# Substitutions in a minibinder designed against a PPC domain-containing protein

The target was a PPC domain-containing protein from the Microgenomates group.

Target sequence: MFYQKIDNSNFLIRVERGEEILSCLKKFCLKLKIKSGFFYGLGALDRVILANYNVSEKKYLEKKFKKSYELTNITGNISFFENDIVIHAHGTLADEKMMVVGGHFVEGVISGTAELYLTALPIKIFKKYDKETGLKLMDLSEKV

Starting minibinder sequence: GVRVVITPSEDGTTIEIESDVPLTPFLIFSRADLAVNGKAPSDDGDLTVERPAGVRVAVEETPDHVSVRETEPRPEGIRAHIRIVLPLAD

All structures and binding outcomes described here were predicted by computation rather than measured.

## Candidate 1

The binder substitutions p.Arg51Asp, p.Val59Ile and p.Glu61Ile gave a candidate far inferior by the score to the parent sequence, here the starting design. In the parent, binder Arg51 formed a backbone hydrogen bond with target Tyr60, lay against it and made a salt bridge with target Glu62. Binder Glu61 paired with target Lys66, while Val59 only grazed the target.

The candidate could not be placed reliably on the target. An aspartate facing target Glu62 and the removal of the Glu61 charge were plausible causes, but their effects were not separated.

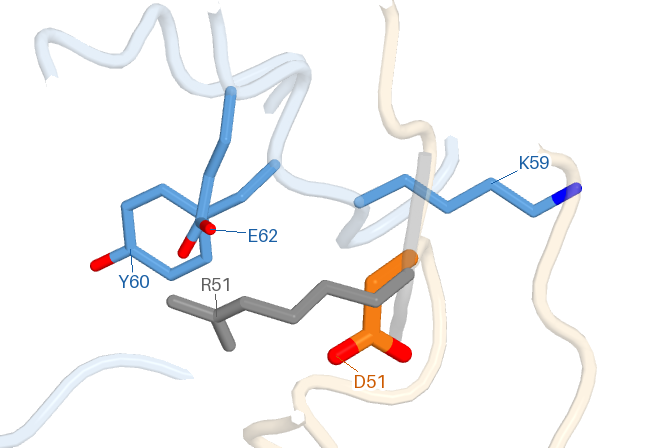
Binder p.Arg51Asp is laid onto the parent's pose, with the old side chain gray, the new one orange and target Lys59, Tyr60 and Glu62 blue. In every panel, a dashed line is a polar contact in that particular model; the text follows the consensus of the predictions, so the two can differ.

## Candidate 2

With p.Asp46Glu, p.Glu50Gln and p.Pro52Asp, the candidate was about level with the parent sequence by the score. Binder loop residue 46 still rested on target Lys63 and Phe65 and added a salt bridge to Lys63. In strand 4, Gln50 lost the salt bridge to target Lys59, but Asp52 supplied one in its place. Binder Gly45 lost its hydrogen bond to target Lys66. These gains and losses may have cancelled, and the parent was kept.

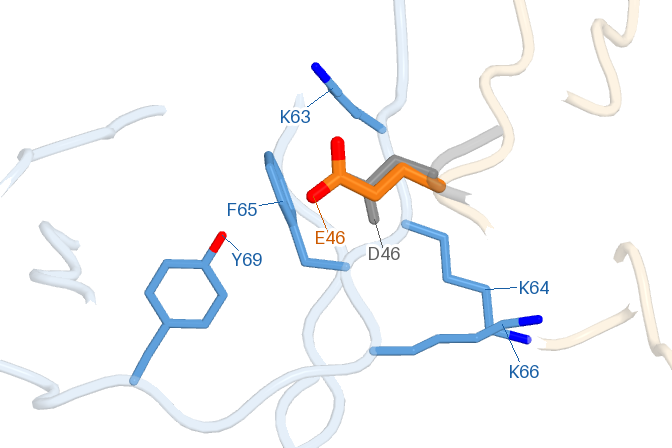
Binder p.Asp46Glu is shown with target Lys63, Lys64, Phe65, Lys66 and Tyr69.

## Candidate 3

The single substitution p.Leu47Trp, in strand 4, was superior by the score and gave the new parent sequence. Like leucine, tryptophan made a backbone hydrogen bond with target Lys64 and packed against that residue, but it also reached target Ile49. Its broad ring probably covered more of the nonpolar surface formed by the isoleucine and the lysine's carbon chain.

The preceding binder loop also changed partners. Asp44 gained salt bridges to target Lys64 and Lys66, and backbone hydrogen bonding shifted from Lys66 to Lys64.

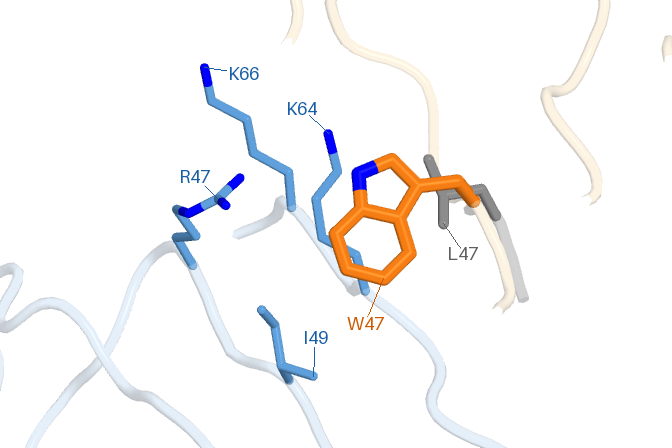
Binder p.Leu47Trp is shown with target Arg47, Ile49, Lys64 and Lys66.

## Candidate 4

Together, p.Thr48Glu, p.Val49Met and p.Ala89Pro proved superior by the score, and all were carried forward. In strand 4, Met49 preserved the backbone hydrogen bond with target Glu62 and added packing against it, as a longer, flexible side chain can. Binder Trp47 now touched Glu62 too. Glu48 made only glancing contacts where threonine had rested on target Lys63, and loop position 89 stayed clear of the target.

The extra packing may have explained the gain, despite binder Arg56 approaching the like-charged target Lys136, but no substitution could be credited alone.

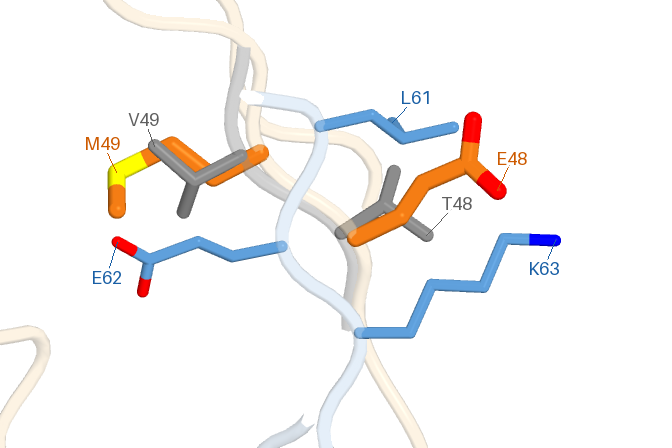
Binder p.Val49Met and p.Thr48Glu are shown with target Leu61, Glu62 and Lys63.

## Candidate 5

Adding the loop substitutions p.Thr24Asp and p.Asp43Glu produced a candidate superior by the score, which became the parent sequence. Binder position 24 had no lasting target contact before or after, and position 43 kept its backbone hydrogen bond to target Lys64. Elsewhere, binder Glu61 gained a salt bridge to target Arg47. Added negative charge may have suited this basic surface, although the contacts of the substituted residues did not explain the improvement.

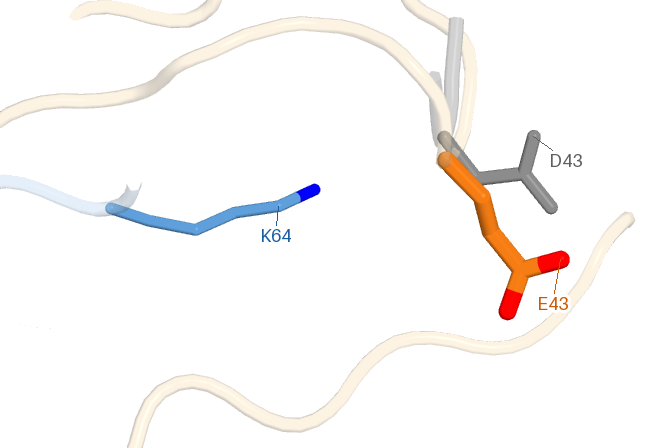
Binder p.Asp43Glu is shown with target Lys64.

## Candidate 6

On its own, p.Asp46Glu was inferior by the score to the parent sequence. Both binder side chains lay against target Lys64 and Phe65 and hydrogen-bonded to the backbone of Lys66. Binder Asp44 gained contacts, but the Glu43 hydrogen bond to target Lys64, the Glu61 salt bridge to target Arg47 and the packing of Ala53 on target Tyr60 were lost. The extra methylene may have shifted the binder slightly in this background, so aspartate was retained.

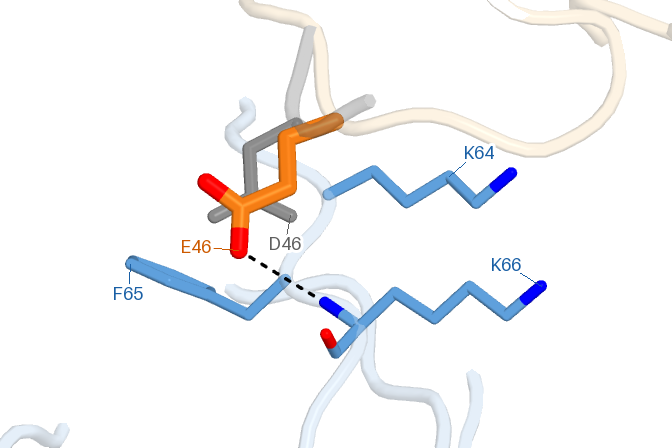
Binder p.Asp46Glu is shown with target Lys64, Phe65 and Lys66.

## Candidate 7

Restoring three starting residues through p.Trp47Leu, p.Glu48Thr and p.Met49Val left the candidate far inferior by the score. The backbone hydrogen bonds to target Lys64 and Glu62 survived, and Thr48 again rested on target Lys63. However, Leu47 did not reach target Ile49, neither Leu47 nor Val49 packed on Glu62, and the binder loop's backbone bonds moved back to target Lys66. Strand pairing alone seemed unable to replace the larger side chains, and the parent sequence was kept.

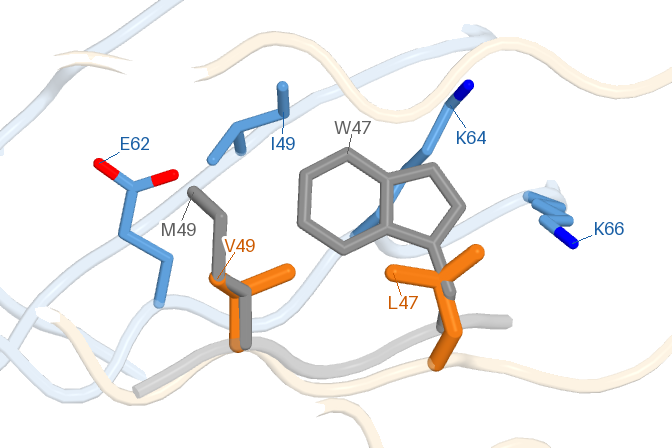
Binder p.Trp47Leu and p.Met49Val are shown with target Ile49, Glu62, Lys64 and Lys66.

## Candidate 8

When p.Trp47Leu and p.Met49Val were made with Glu48 left in place, the result was also far inferior by the score, and neither was adopted. The same packing on target Ile49 and Glu62 disappeared, as did the salt bridge from binder Asp44 to target Lys66. Replacing this pair was therefore enough for a large decline, whether binder position 48 held threonine or glutamate.

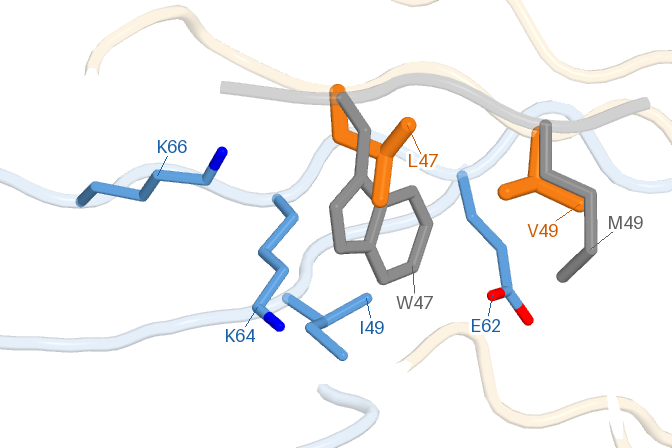
The binder pair p.Trp47Leu and p.Met49Val is shown beside target Ile49, Glu62, Lys64 and Lys66.

## Candidate 9

The combination of p.Trp47Lys and p.Arg51Val was far inferior by the score and was discarded. No dependable binding arrangement was predicted. Lysine replaced the ring that had covered target Ile49, Glu62 and Lys64, and would have brought a positive charge near Lys64. Valine could not reproduce the salt bridge from binder Arg51 to target Glu62. Either change might have disrupted the interface.

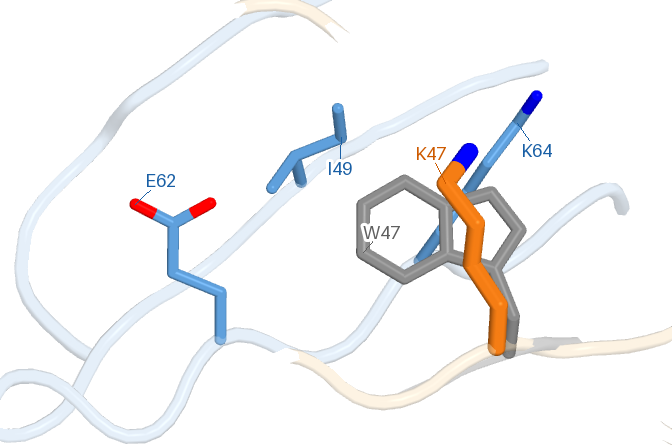
Binder p.Trp47Lys is shown with target Ile49, Glu62 and Lys64.

## Candidate 10

A candidate carrying p.Glu50Lys, p.Glu61Ala and p.Glu72Ile was far inferior by the score to the parent sequence, which remained in place. Binder Lys50 still lay against target Lys59, but its salt bridge was now with target Glu57. Ala61, in strand 5, lost the salt bridges to target Arg47 and Lys64, and Ile72, in a loop, lost the one to target Lys136. The new ion pair apparently did not offset the removal of three acids facing basic residues.

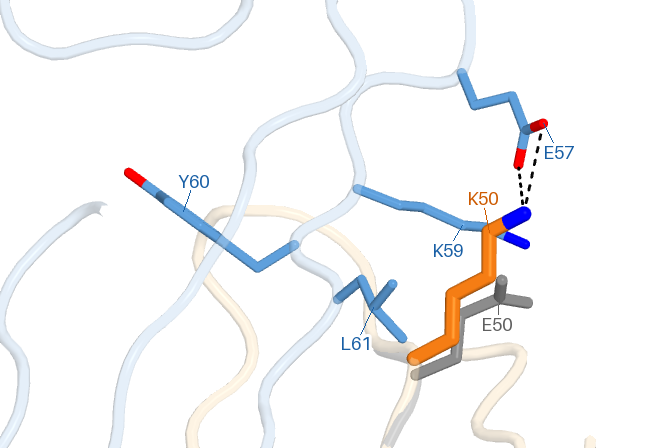
Binder p.Glu50Lys is shown with target Glu57, Lys59, Tyr60 and Leu61.

## Candidate 11

By the score, p.Met49Gln alone was far inferior, and methionine was retained. Binder Gln49 kept both the backbone hydrogen bond and the packing with target Glu62, and even added a hydrogen bond to it. The contacts thus did not account for the decline. One possibility was that partly burying a polar amide cost more than the new bond returned, whereas methionine offered similar reach with a nonpolar side chain.

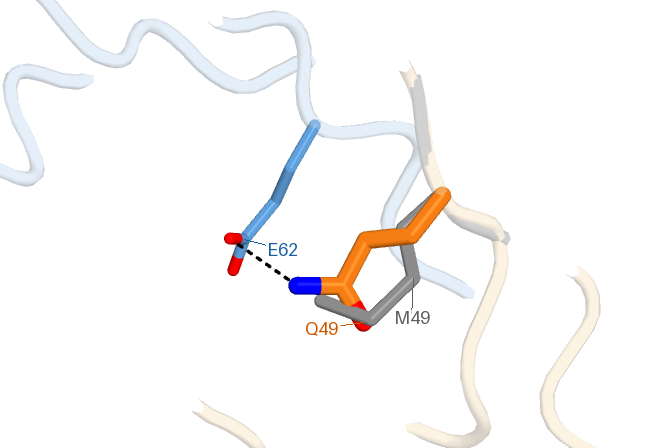
Binder p.Met49Gln is shown with target Glu62.

## Candidate 12

Introducing p.Asp44Arg, p.Trp47Tyr and p.Met49Val made the candidate far inferior by the score, so the parent sequence stood. Binder Arg44 only brushed target Lys66, with which aspartate had formed a salt bridge. Tyr47 kept its contacts with target Lys64 but missed Ile49 and Glu62, and Val49 also lost packing on Glu62. A smaller aromatic ring did not reproduce tryptophan's coverage here, although the charge reversal and the valine may have shared responsibility for the outcome.

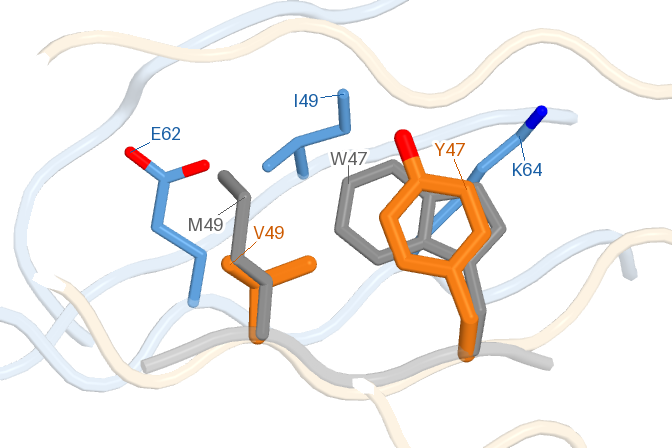
Binder p.Trp47Tyr and p.Met49Val are shown with target Ile49, Glu62 and Lys64.

## Candidate 13

The strand 5 substitutions p.Val59Ala and p.Glu61Pro were together far inferior by the score and were not kept. Neither new residue held a target contact. Binder Val59 had only grazed target Arg47, but Glu61 had formed salt bridges with both Arg47 and Lys64. Besides removing that charge, proline lacks a backbone amide hydrogen and may have distorted the strand. Binder Met49 also lost its packing on target Glu62.

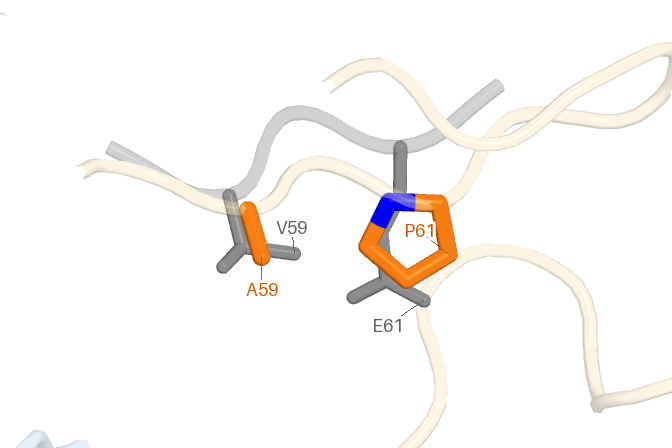
Binder p.Glu61Pro and p.Val59Ala are shown with the old binder laid onto the new pose and no target residue near enough to draw.

## Candidate 14

With p.Glu48Asn and p.Glu61Asp, the candidate was inferior by the score, and both glutamates were retained. Binder Asn48 gained packing on target Lys63. Asp61 kept the negative charge yet lost both salt bridges, making only slight contact with target Lys64. This suggested that position 61 needed glutamate's reach as well as its charge, though an effect of position 48 was not excluded.

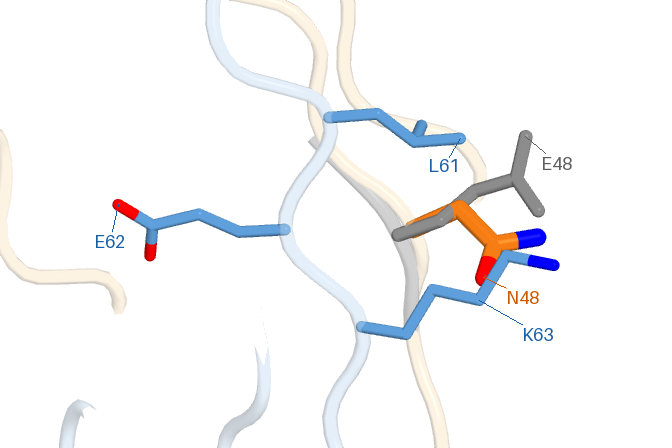
Binder p.Glu48Asn is shown with target Leu61, Glu62 and Lys63.

## Candidate 15

The substitution p.Ala58Arg, in strand 5, left the candidate essentially unchanged by the score and was not adopted. Binder Ala58 had no persistent target contact, and arginine merely brushed target Glu107 without forming a salt bridge. The position appeared too peripheral for the opposite charges to help.

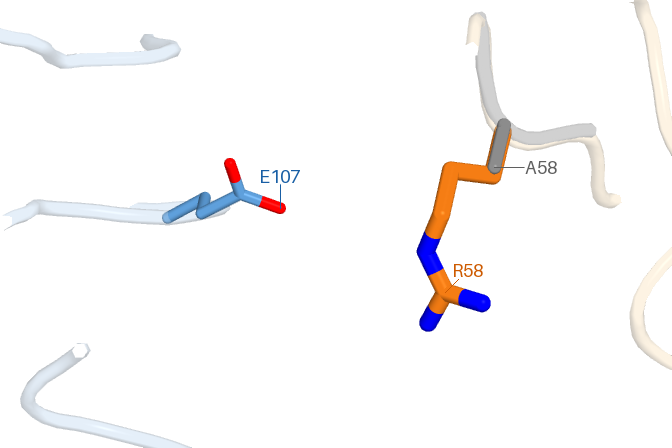
Binder p.Ala58Arg is shown with target Glu107.

## Candidate 16

Removing a methyl group through p.Ala53Gly gave a candidate inferior by the score to the parent sequence. This binder loop residue kept its backbone hydrogen bond with target Lys58 but lost its packing against target Tyr53, Lys58 and Tyr60. A new contact between binder Pro75 and target Tyr129 did not compensate. Alanine probably filled a small space beside the two rings, and glycine may also have loosened the loop.

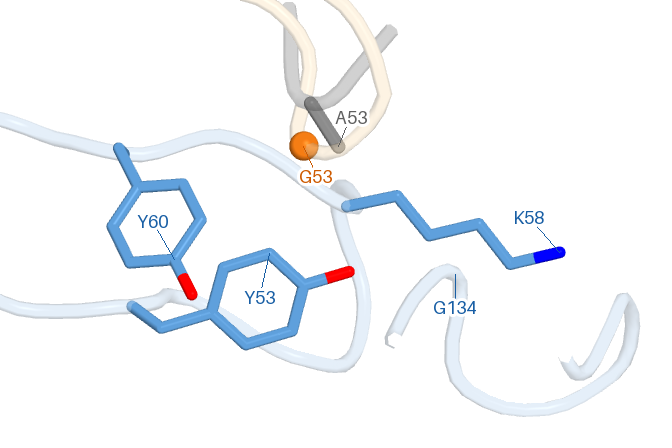
Binder p.Ala53Gly is shown with target Tyr53, Lys58, Tyr60 and Gly134.

## Final design and predicted preferences of the target

Candidate 5 was the best design overall, carrying p.Thr24Asp, p.Asp43Glu, p.Leu47Trp, p.Thr48Glu, p.Val49Met and p.Ala89Pro. It was far superior by the score to the starting design, and its interface was predicted with confidence.

Final minibinder sequence: GVRVVITPSEDGTTIEIESDVPLDPFLIFSRADLAVNGKAPSEDGDWEMERPAGVRVAVEETPDHVSVRETEPRPEGIRAHIRIVLPLPD

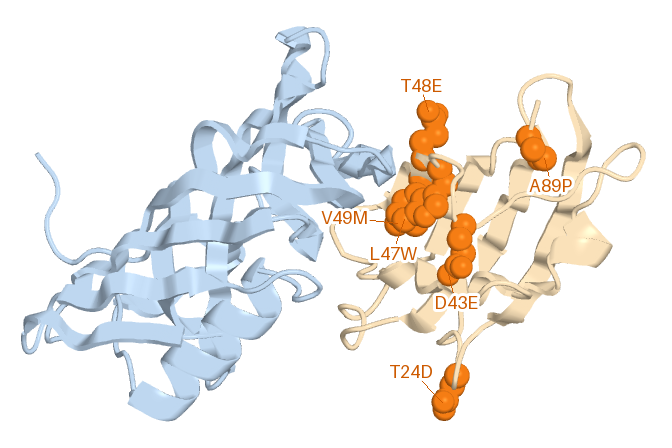
The whole final complex is shown with the target pale blue, the binder pale orange and side chains that differ from the start as orange spheres.

The predictions favored a binder that paired with an exposed target strand, with backbone hydrogen bonds from binder positions 47, 49, 51 and 53 to target Lys64, Glu62, Tyr60 and Lys58, respectively. Along it, they favored tryptophan at 47 to reach target Ile49, the long, nonpolar methionine at 49 against target Glu62, and alanine at 53 beside the tyrosines. Binder Arg51 packed on target Tyr60 and paired with Glu62, although it was never varied alone.

Around this core, the predictions favored acidic binder residues facing basic target residues: Asp44 with Lys66, Glu50 with Lys59, Glu61 with Arg47 and Lys64, and Glu72 with Lys136. Evidence for these came from combined substitutions. Length also appeared to matter, with aspartate preferred at 46 in the final background and glutamate at 61.

The predictions argued against smaller side chains at 47 and 49, glutamine at 49, glycine at 53, and combinations that replaced Arg51 or removed acidic partners without a substitute. An added hydrogen bond or salt bridge did not by itself ensure stronger predicted binding.